The binder covers an exposed strand edge of a chalcone isomerase domain-containing protein from Emiliania huxleyi, along with the neighboring sheet face and flanking helices. It is a 66-residue minibinder that lays one strand along that edge and brings two helices against the surface nearby. All structures here are modelled, and every reported effect rests on a computed assessment of the interface rather than a measurement.

Target sequence: MGGGTRYKYGAVKVYAVGVYLDSGGVATLKRSGKRGQALFDAVSGSRTAKTLLLRFHRSVGGKAVVDALRDALKGVSKPLVERFEAALKAVLGESVARGAQLYLTCKADSLYVSDAAAPGQTVGGKGLCLALFGVYLGKQPVSQAVKDGFEAGFAALAA

Starting binder: GLERLVKFLQENAKKFNKENGLSYTYSDKFFEELAKEFLAAAKKLGSKYLFFVGEAAFYSDEDEEQ

The predicted pose of the binder on its target:
């Protein structure tokens, strides 16, 4: 019997996340002495350059990635969310290949969205970068493992 | 280095599976390539600092990704 399993239910799409900070941002954070959620909040609110790199382990629809990131944002005005969505759609297209990389680089209130190709898309607006990093470093993160990994890596550096 | 990052990624993936009730497994080579990718990205960004992090997931209504 060819199995009663159906693929009409959704699937979990796993990806890896990296956080990159510039040396000035790291120095400031180290001097602050902050730990735990206070540290995560300081990273999210930092105005120095910082990047989230998302690396997809399987192919996935571009719309699915856009929807997932949009749905994870909190406290961002609807017009700004719509501009963020447009930038993601422009960069990602209809499908995201296995192994694809998405760069989300923030500096001050400006977000640069790129798949490592230049040029990318720029989105300006207060609160977007804070909310975006909060997806991973906020009090209700999409993955506690990501938060724990960041803290462990920062602690090893600061020691 | 690279070996430390590989081990970090492997341990993070185990924690991610445990926290989410998942059982995804990947080869040692997969983690080696992943670590190389993240280190290469640091050079492209001009960043000396990479704070790993690990895996996350989202749910898709698509039955199967191509």
């Amino acid at each position: 019997m060819g199995g009663g399993t159906r693929y009409k239910y959704g699937a979990v799409k796993v990806y890896a996340v990296g956080v990159y900070l510039d040396s000035g941002g790291v120095a400031t954070l180290k001097r602050s002495g902050k730990r735990g959620q206070a540290l995560f909040d300081a990273v999210s609110g930092s105005r120095t350059a910082k990047t989230l790199l998302l690396r997809f382990h399987r192919s996935v629809g571009g719309k699915a990635v856009v929807d997932a990131l949009r749905d994870a944002l909190k406290g961002v005005s609807k017009p700004l969310v719509e501009r963020f969505e447009a930038a993601l759609k422009a960069v990602l297209g209809e499908s995201v290949a296995r192994g694809a990389q998405l760069y989300l680089t923030c500096k001050a209130d400006s977000l640069y969205v790129s798949d490592a190709a230049a040029p990318g898309q720029t989105v300006g607006g207060k609160g977007l970068c804070l909310a975006l990093f909060g997806v991973y470093l906020g009090k209700q993160p999409v993955s506690q493992a990501v938060k724990d990994g960041f803290e462990a890596g920062f602690a090893a550096l600061a020691a | 280095g690279l070996e430390r990052l590989v081990k970090f990624l492997q341990e993070n993936a185990k924690k991610f599976n445990k926290e989410n009730g998942l059982s995804y497994t990947y080869s040692d080579k997969f983690f080696e390539e992943l670590a190389k990718e993240f280190l290469a990205a640091a050079k492209k960004l001009g960043s000396k600092y990479l704070f790993f992090v690990g895996e996350a997931a989202f749910y898709s209504d698509e039955d199967e990704e191509q």

Each candidate is made from the reference, the best design so far, and compared with it. Changed residues are always the binder's, and their contact partners are the target's.

What's the predicted binding verdict on Ser47Leu/Phe58Asp/Ser60Gly? Loop residue Ser47 hydrogen-bonds to target Leu21. In the strand, Phe58 nestles among target Lys13, Tyr15, Val60, Ala64, Val65 and Ala68, and Ser60 pairs with Ala11.

Prediction: Unfavorable, with much weaker binding expected. Leu47 lies against target residues 20 to 22, but Asp58 only grazes the surface and Gly60 has no lasting contact. A carboxylate in a largely nonpolar pocket is a likely cost, though the changes are not separated.

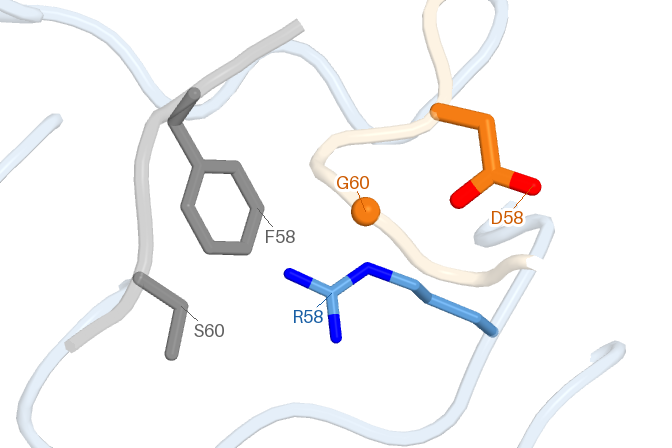
Phe58Asp/Ser60Gly near target Arg58, with old side chains overlaid in gray, new ones orange and target residues blue. These views use one predicted model apiece and draw its polar contacts as dashes; the text goes by what most predictions agree on, which may be fewer bonds.

Which is predicted to bind more tightly, Lys44Arg/Glu55Met or the reference? Lys44, in the second helix, brushes target Tyr103, while strand residue Glu55 touches Val14 and Ser143.

Prediction: The variant, which becomes the reference. Arg44 hydrogen-bonds to target Tyr103, and Met55 rests on Ala16 and His57. Either the added bond or an uncharged side chain against the sheet could be responsible.

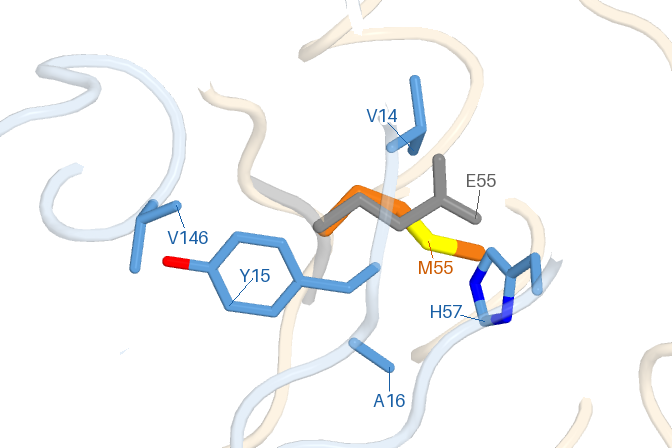
Glu55Met with target Val14, Ala16 and His57.

After Tyr49Ala, is the binder expected to hold on more or less avidly? Tyr49 begins the strand and leans on target Val26.

Prediction: Apparently neither, so the reference stays. Ala49 only skims target Tyr20 and Leu21, and the unchanged result suggests that the ring contributes little.

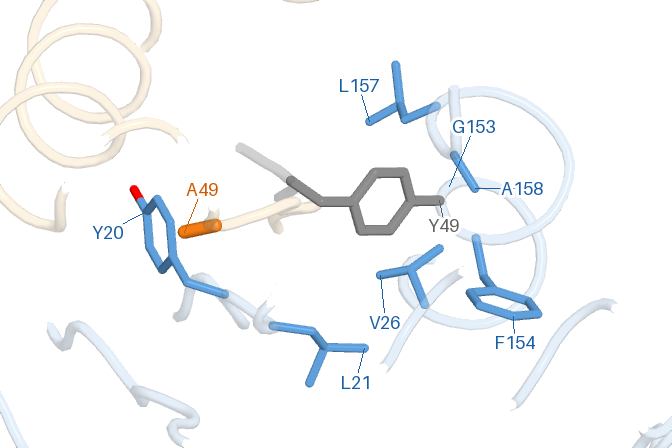
Tyr49Ala with target Tyr20, Leu21 and Val26.

Does Phe52Val/Met55Lys/Ala56Trp improve or worsen predicted binding? In the strand, Phe52 pairs with target Val19 and touches Phe150, Met55 meets Ala16 and His57, and Ala56 pairs with Tyr15.

Prediction: It worsens it greatly. The binder shifts, Lys55 moves to target Ser143, and both backbone pairings disappear. Tryptophan may be too bulky for position 56, but it is one of three suspects.

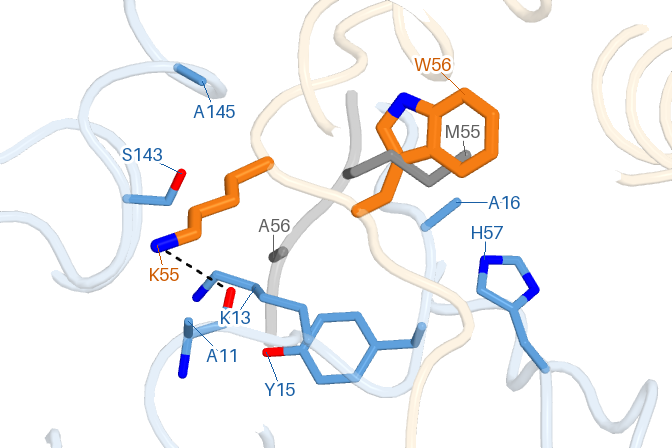
Met55Lys/Ala56Trp with target Tyr15, Ala16, His57 and Ser143.

What's the computed verdict on Ala56Leu? Ala56 sits mid-strand, against target Tyr15 and bonded to its backbone.

Prediction: Unfavorable, with weaker binding expected. Leu56 loses that bond, and the binder's Phe16 and Tyr24 leave target Val14. A larger side chain probably keeps the binder from seating closely.

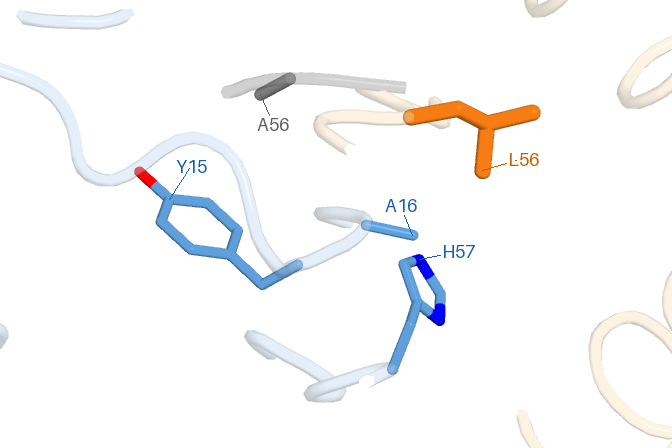
Ala56Leu with target Tyr15, Ala16 and His57.

Between Phe8Ile and the reference, which is expected to bind more tightly? Phe8, in the first helix, rests on target Gly149.

Prediction: Neither; they look equivalent, and the reference stands. Ile8 makes no persistent target contact, so this aromatic contact seems dispensable.

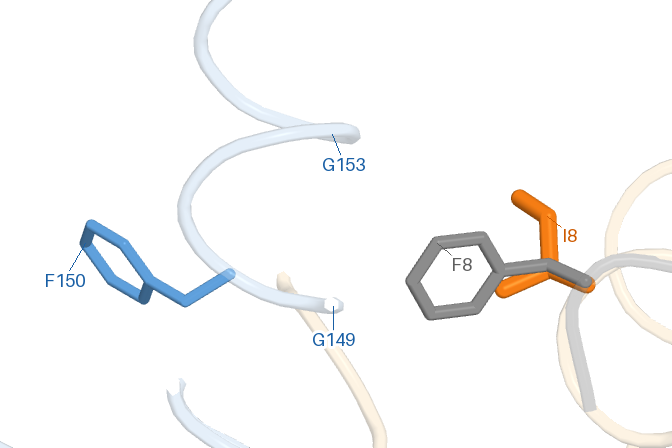
Phe8Ile with target Gly149, Phe150 and Gly153.

Is modelled binding more or less avid after Phe51Met/Glu62Arg? Strand residue Phe51 only brushes target Val19 in this reference, and Glu62, in the tail, hydrogen-bonds to the backbone of Gly61.

Prediction: It looks unchanged, and neither change is kept. Met51 pairs with target Val19 and reaches Leu21, Phe150, Phe154 and Leu157, while Arg62 gives up the tail's bond. Methionine suits that greasy patch, but gains and losses may cancel.

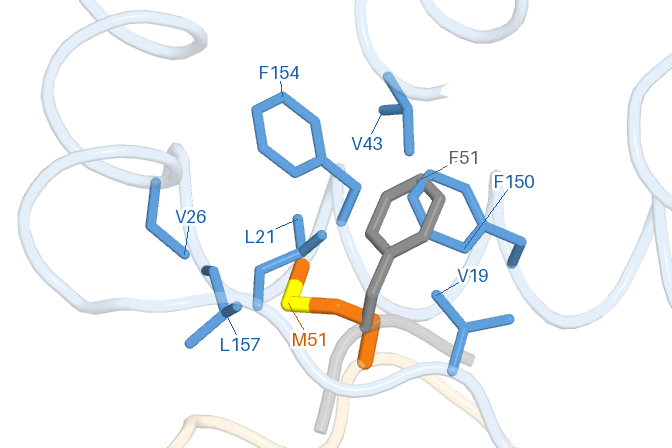
Phe51Met with target Val19, Leu21, Phe150 and Phe154.

Does Lys48Asn/Tyr49Met/Ala57Gly help or hurt predicted binding? Lys48, just before the strand, grazes target Ser23, Tyr49 touches Val26, and Ala57, farther along, touches Val14.

Prediction: It helps, and all three changes carry forward. Asn48 contacts target Leu21, Met49 forms a backbone hydrogen bond with it, and Gly57 makes only light contact. Longer strand pairing is a plausible reason, though no single change can claim the gain.

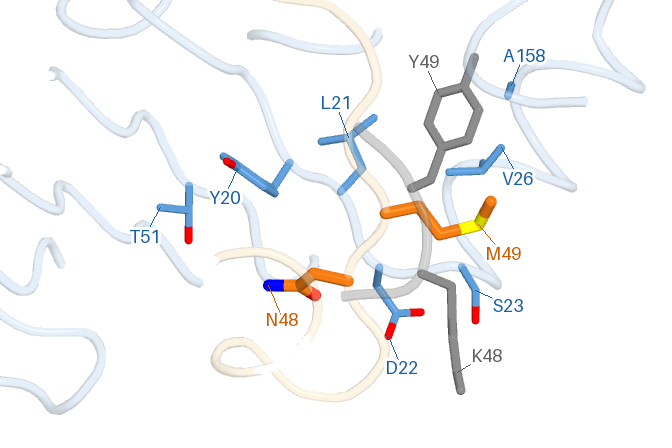
Tyr49Met/Lys48Asn with target Leu21, Ser23 and Val26.

What's the predicted binding verdict on Glu37Tyr/Phe51Asp? Glu37, in the second helix, forms a salt bridge with target Arg55. Phe51 now pairs with Val19 and touches Tyr20, Leu21 and Phe154.

Prediction: Unfavorable, with far weaker binding expected. The variant cannot be placed reliably, so its contacts are unknown. Removing a salt bridge and putting charge among nonpolar residues could both contribute.

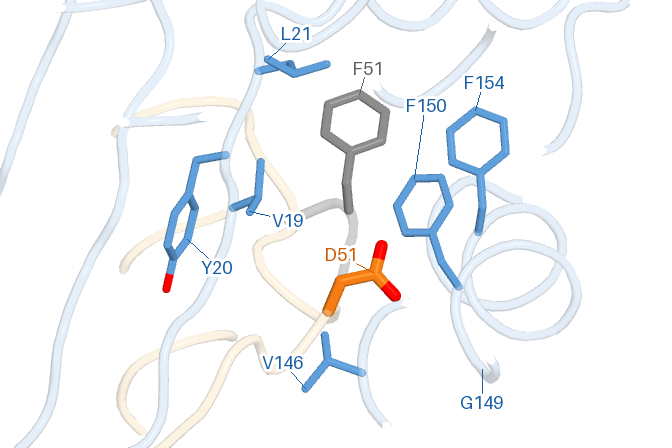
Phe51Asp overlaid on the reference pose, with target Val19, Leu21 and Phe154.

Which is predicted to be the tighter binder, Phe8Ile/Leu50Pro/Phe58Asp or the reference? Phe8 skims target Gly149, strand residue Leu50 lies on Tyr20, and Phe58 fills the pocket by Tyr15 and Val65.

Prediction: The reference, by far. The binder moves, Ile8 and Pro50 make only glancing contacts, and Asp58 keeps its backbone bond to target Lys13 but vacates the pocket. Phe8Ile was neutral earlier, so suspicion falls on the lost Phe58 ring and on proline, which lacks the backbone NH used in strand pairing.

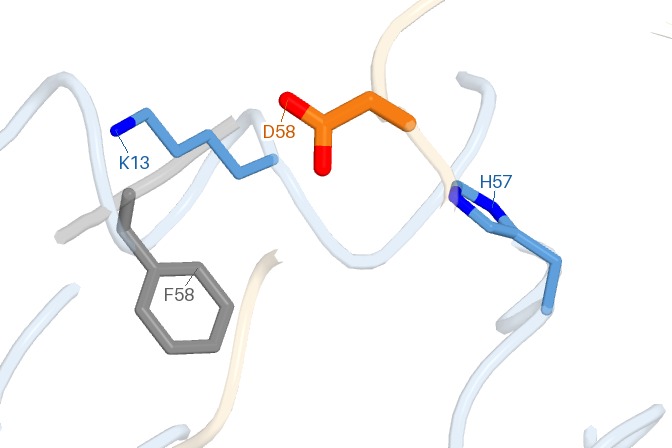
Phe58Asp with target Lys13 and His57.

After Glu37Thr/Phe51Tyr/Ala56Gln, is computed binding more or less avid? Glu37 bridges to target Arg55, Phe51 contacts Leu21 and Phe154, and Ala56 lies against Tyr15.

Prediction: Much less avid, as modelled. Thr37 touches target Gln101 and has no salt bridge. Tyr51 and Gln56 keep their backbone pairing and reach Val26 and Val142, respectively, but the binder's Tyr24 loses its bond to Val12. The missing charge pair and crowding at 56 are both possible causes.

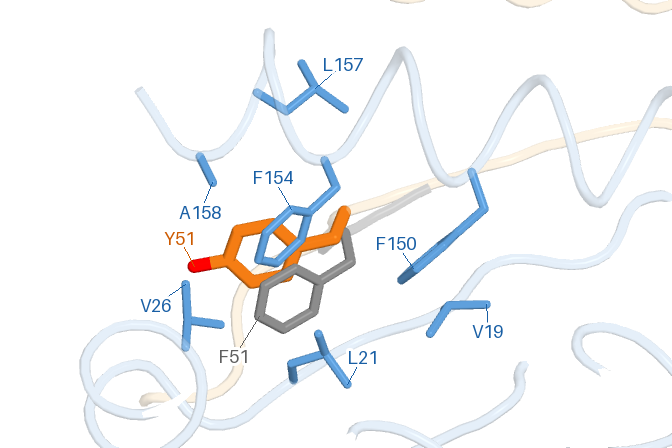
Phe51Tyr with target Leu21, Val26 and Phe154.

Does Ala56Leu improve or worsen predicted binding in the present reference? Ala56 still pairs with target Tyr15, now with Gly57 as its neighbor in the binder.

Prediction: It worsens it greatly. Leu56 keeps the pairing and reaches target Tyr136, Val142 and Val146, yet the binder's Phe16, Leu22 and Tyr24 lose contacts with Val12 and Val14. As before, extra bulk seems to cost the fit around it.

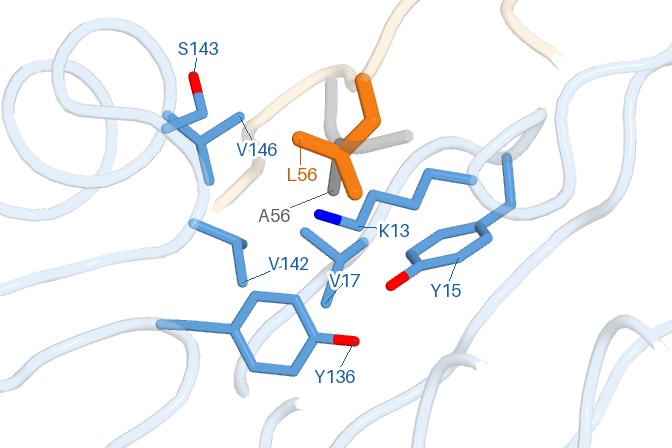
Ala56Leu with target Tyr15, Tyr136, Val142 and Val146.

What's the computed verdict on Phe52Asp? Phe52 pairs with target Val19 and touches Val146 and Phe150 in the adjoining helix.

Prediction: Indifferent, with no real change in modelled binding, so Phe52 stays. Asp52 retains the pairing and hydrogen-bonds to the backbone of target Phe150. That bond may offset the lost ring, a surprising tolerance in such nonpolar surroundings.

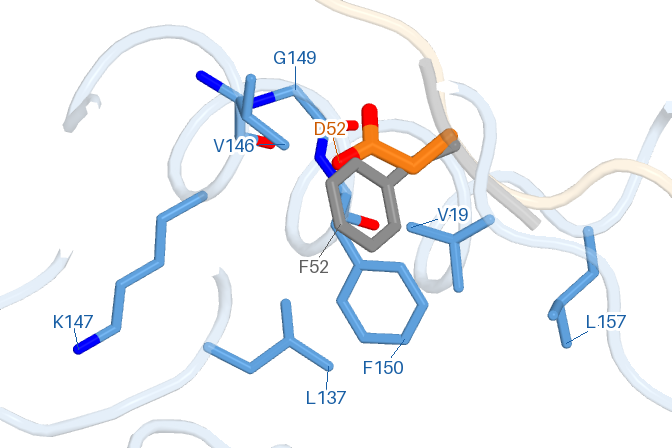
Phe52Asp with target Val19, Gly149 and Phe150.

Compared with the reference, is Phe38Trp/Tyr59Ser expected to be tighter or looser? Phe38, in the second helix, spreads over target Ala16, Val17, Gly18, Tyr20, Leu53 and Arg55. Tyr59, late in the strand, covers Gly10 and Ala11.

Prediction: The reference is expected to bind much more tightly. Trp38 keeps most contacts, but it and the binder's Ala41 no longer lie against target Tyr20, and Ser59 scarcely reaches the surface. The bigger ring may lift the helix, or the loss of Tyr59 may matter more.

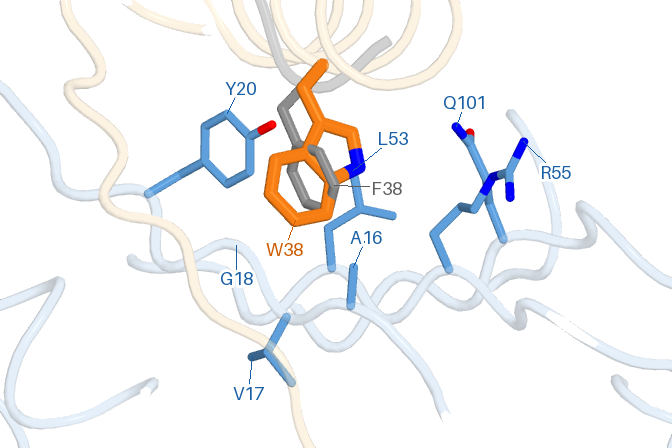
Phe38Trp with target Ala16, Gly18, Tyr20 and Leu53.

Does Phe30Met/Phe52His leave predicted binding more or less avid? Phe30, in the second helix, meets target His57, and Phe52 sits by Val146 and Phe150.

Prediction: Less avid, as modelled. Met30 still meets target His57, although the binder's Leu34 leaves it. His52 keeps its strand pairing and bonds to the Val146 backbone. These contacts offer no clear explanation, especially as position 52 tolerates aspartate.

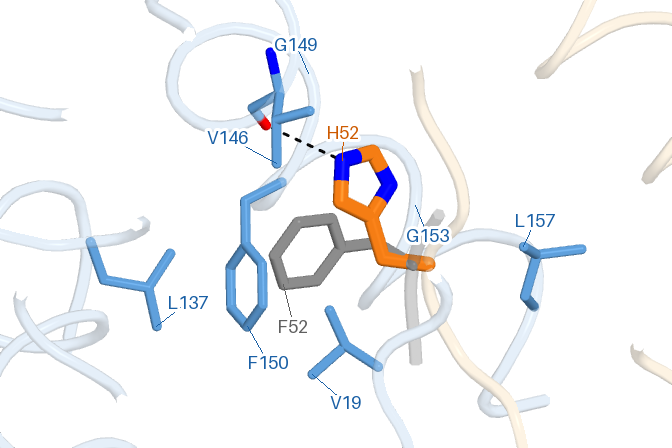
Phe52His with target Val19, Val146 and Phe150.

Does Leu50Val improve or worsen computed binding? Leu50 lies near the start of the strand, against target Tyr20.

Prediction: It improves it, giving a new reference. Val50 pairs with the backbone of target Leu21 and touches Ser23 and Val26. Valine's branched side chain favors strand geometry, which probably helps this end align with the target's edge.

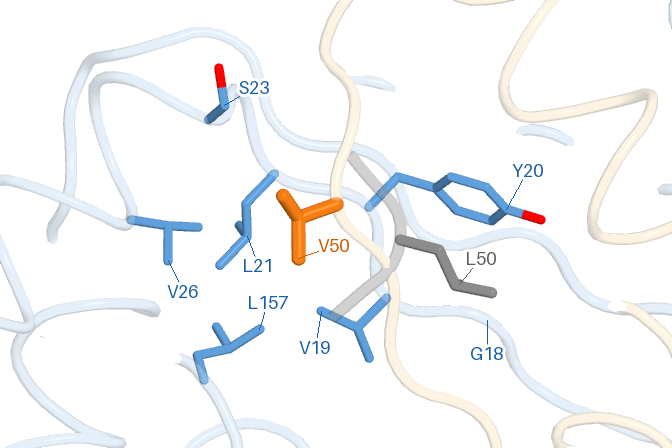
Leu50Val with target Tyr20, Leu21, Ser23 and Val26.

What's the predicted binding verdict on Ala41Trp/Met49Val/Ala56Lys? Ala41, in the second helix, fits against target Tyr20 and Tyr103. Met49 runs along residues 20 to 22, and Ala56 pairs with Tyr15.

Prediction: Unfavorable, with much weaker binding expected. No trustworthy placement emerges. Two closely fitted alanines become large residues, so crowding is plausible, but the blame cannot be divided.

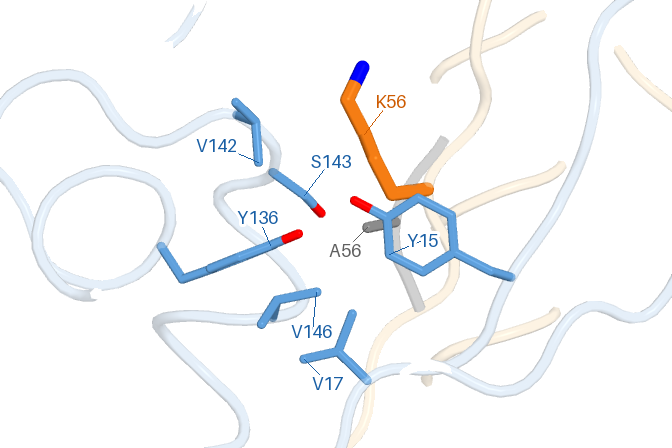
Ala56Lys with target Tyr15, Tyr136 and Val142.

Which is predicted to bind more tightly, Tyr24Val/Gly54Thr/Asp61Glu or the reference? Loop residue Tyr24 bonds to target Val12 and touches Val14, Gly54 pairs with Val17 mid-strand, and Asp61, in the tail, brushes Gly10.

Prediction: The reference, by a wide margin. Val24 loses its hold, Thr54 no longer pairs with target Val17, and Glu61 remains peripheral. Position 54 may have no room for a side chain, though losing the tyrosine could matter as much.

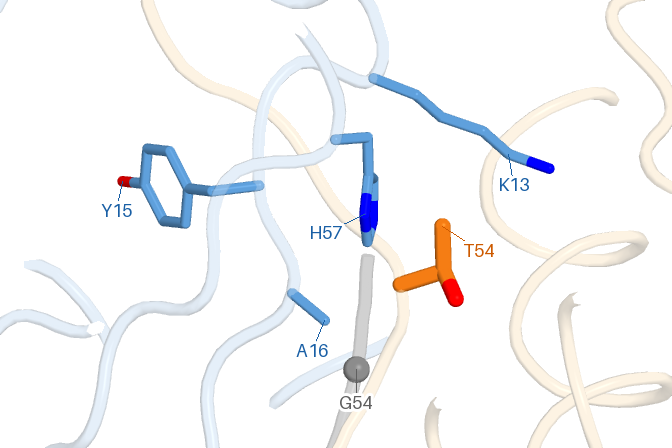
Gly54Thr with target Lys13, Tyr15, Ala16 and His57.

After Met49Gly, is predicted binding more or less avid? Met49 lies along target Tyr20, Leu21 and Asp22.

Prediction: Less avid, as modelled. Gly49 makes no lasting contact, and the binder's Asn48 loses its bonds to target Ser23. Since alanine was tolerated here in an earlier reference, glycine's flexibility may be fraying the strand's end.

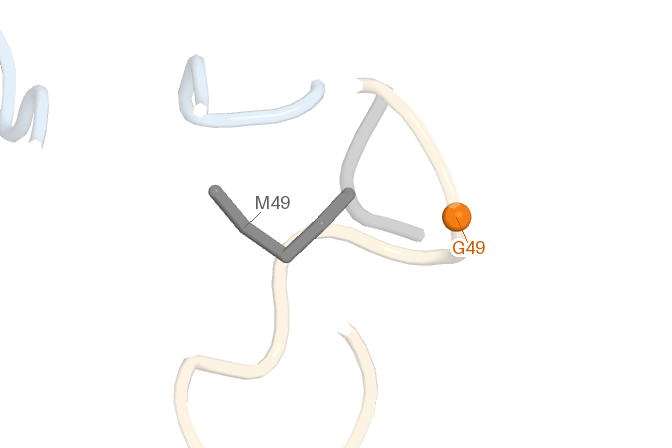
Met49Gly, with no target residue close enough to be drawn.

The best design overall carries Lys44Arg/Lys48Asn/Tyr49Met/Leu50Val/Glu55Met/Ala57Gly. It is predicted to bind far better than the starting design, with a confidently modelled interface.

Final binder: GLERLVKFLQENAKKFNKENGLSYTYSDKFFEELAKEFLAAAKRLGSNMVFFVGMAGFYSDEDEEQ

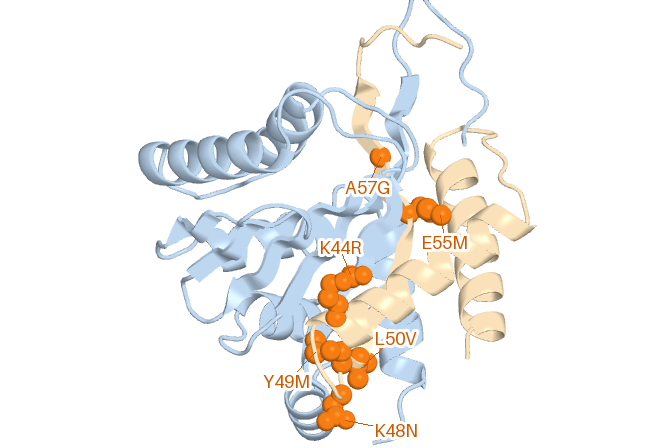
The final complex, with the target pale blue, the binder pale orange and side chains that differ from the start as orange spheres.

What does this target want from a binder? The predictions favor a strand paired along its edge from Ala11 to Ser23, through binder positions 48, 50, 52, 54, 56, 58 and 60. Valine at 50 and a small residue at 56 have the most direct support, and position 49 does better with methionine than glycine. Evidence from combined changes suggests keeping glycine at 54, methionine at 55, and phenylalanine at 58 for the pocket by target Tyr15 and Val65.

On the sheet face, the favored design uses Phe38 and a compact Ala41 near target Tyr20, Glu37 against Arg55, and Arg44 against Tyr103. The binder's Tyr24 holds target Val12 and Val14. Positions 8 and 52 show some latitude. The predictions argue most clearly against bulk at 56, and more tentatively against proline in the strand or aspartate at 51 or 58, since those only appear alongside other changes.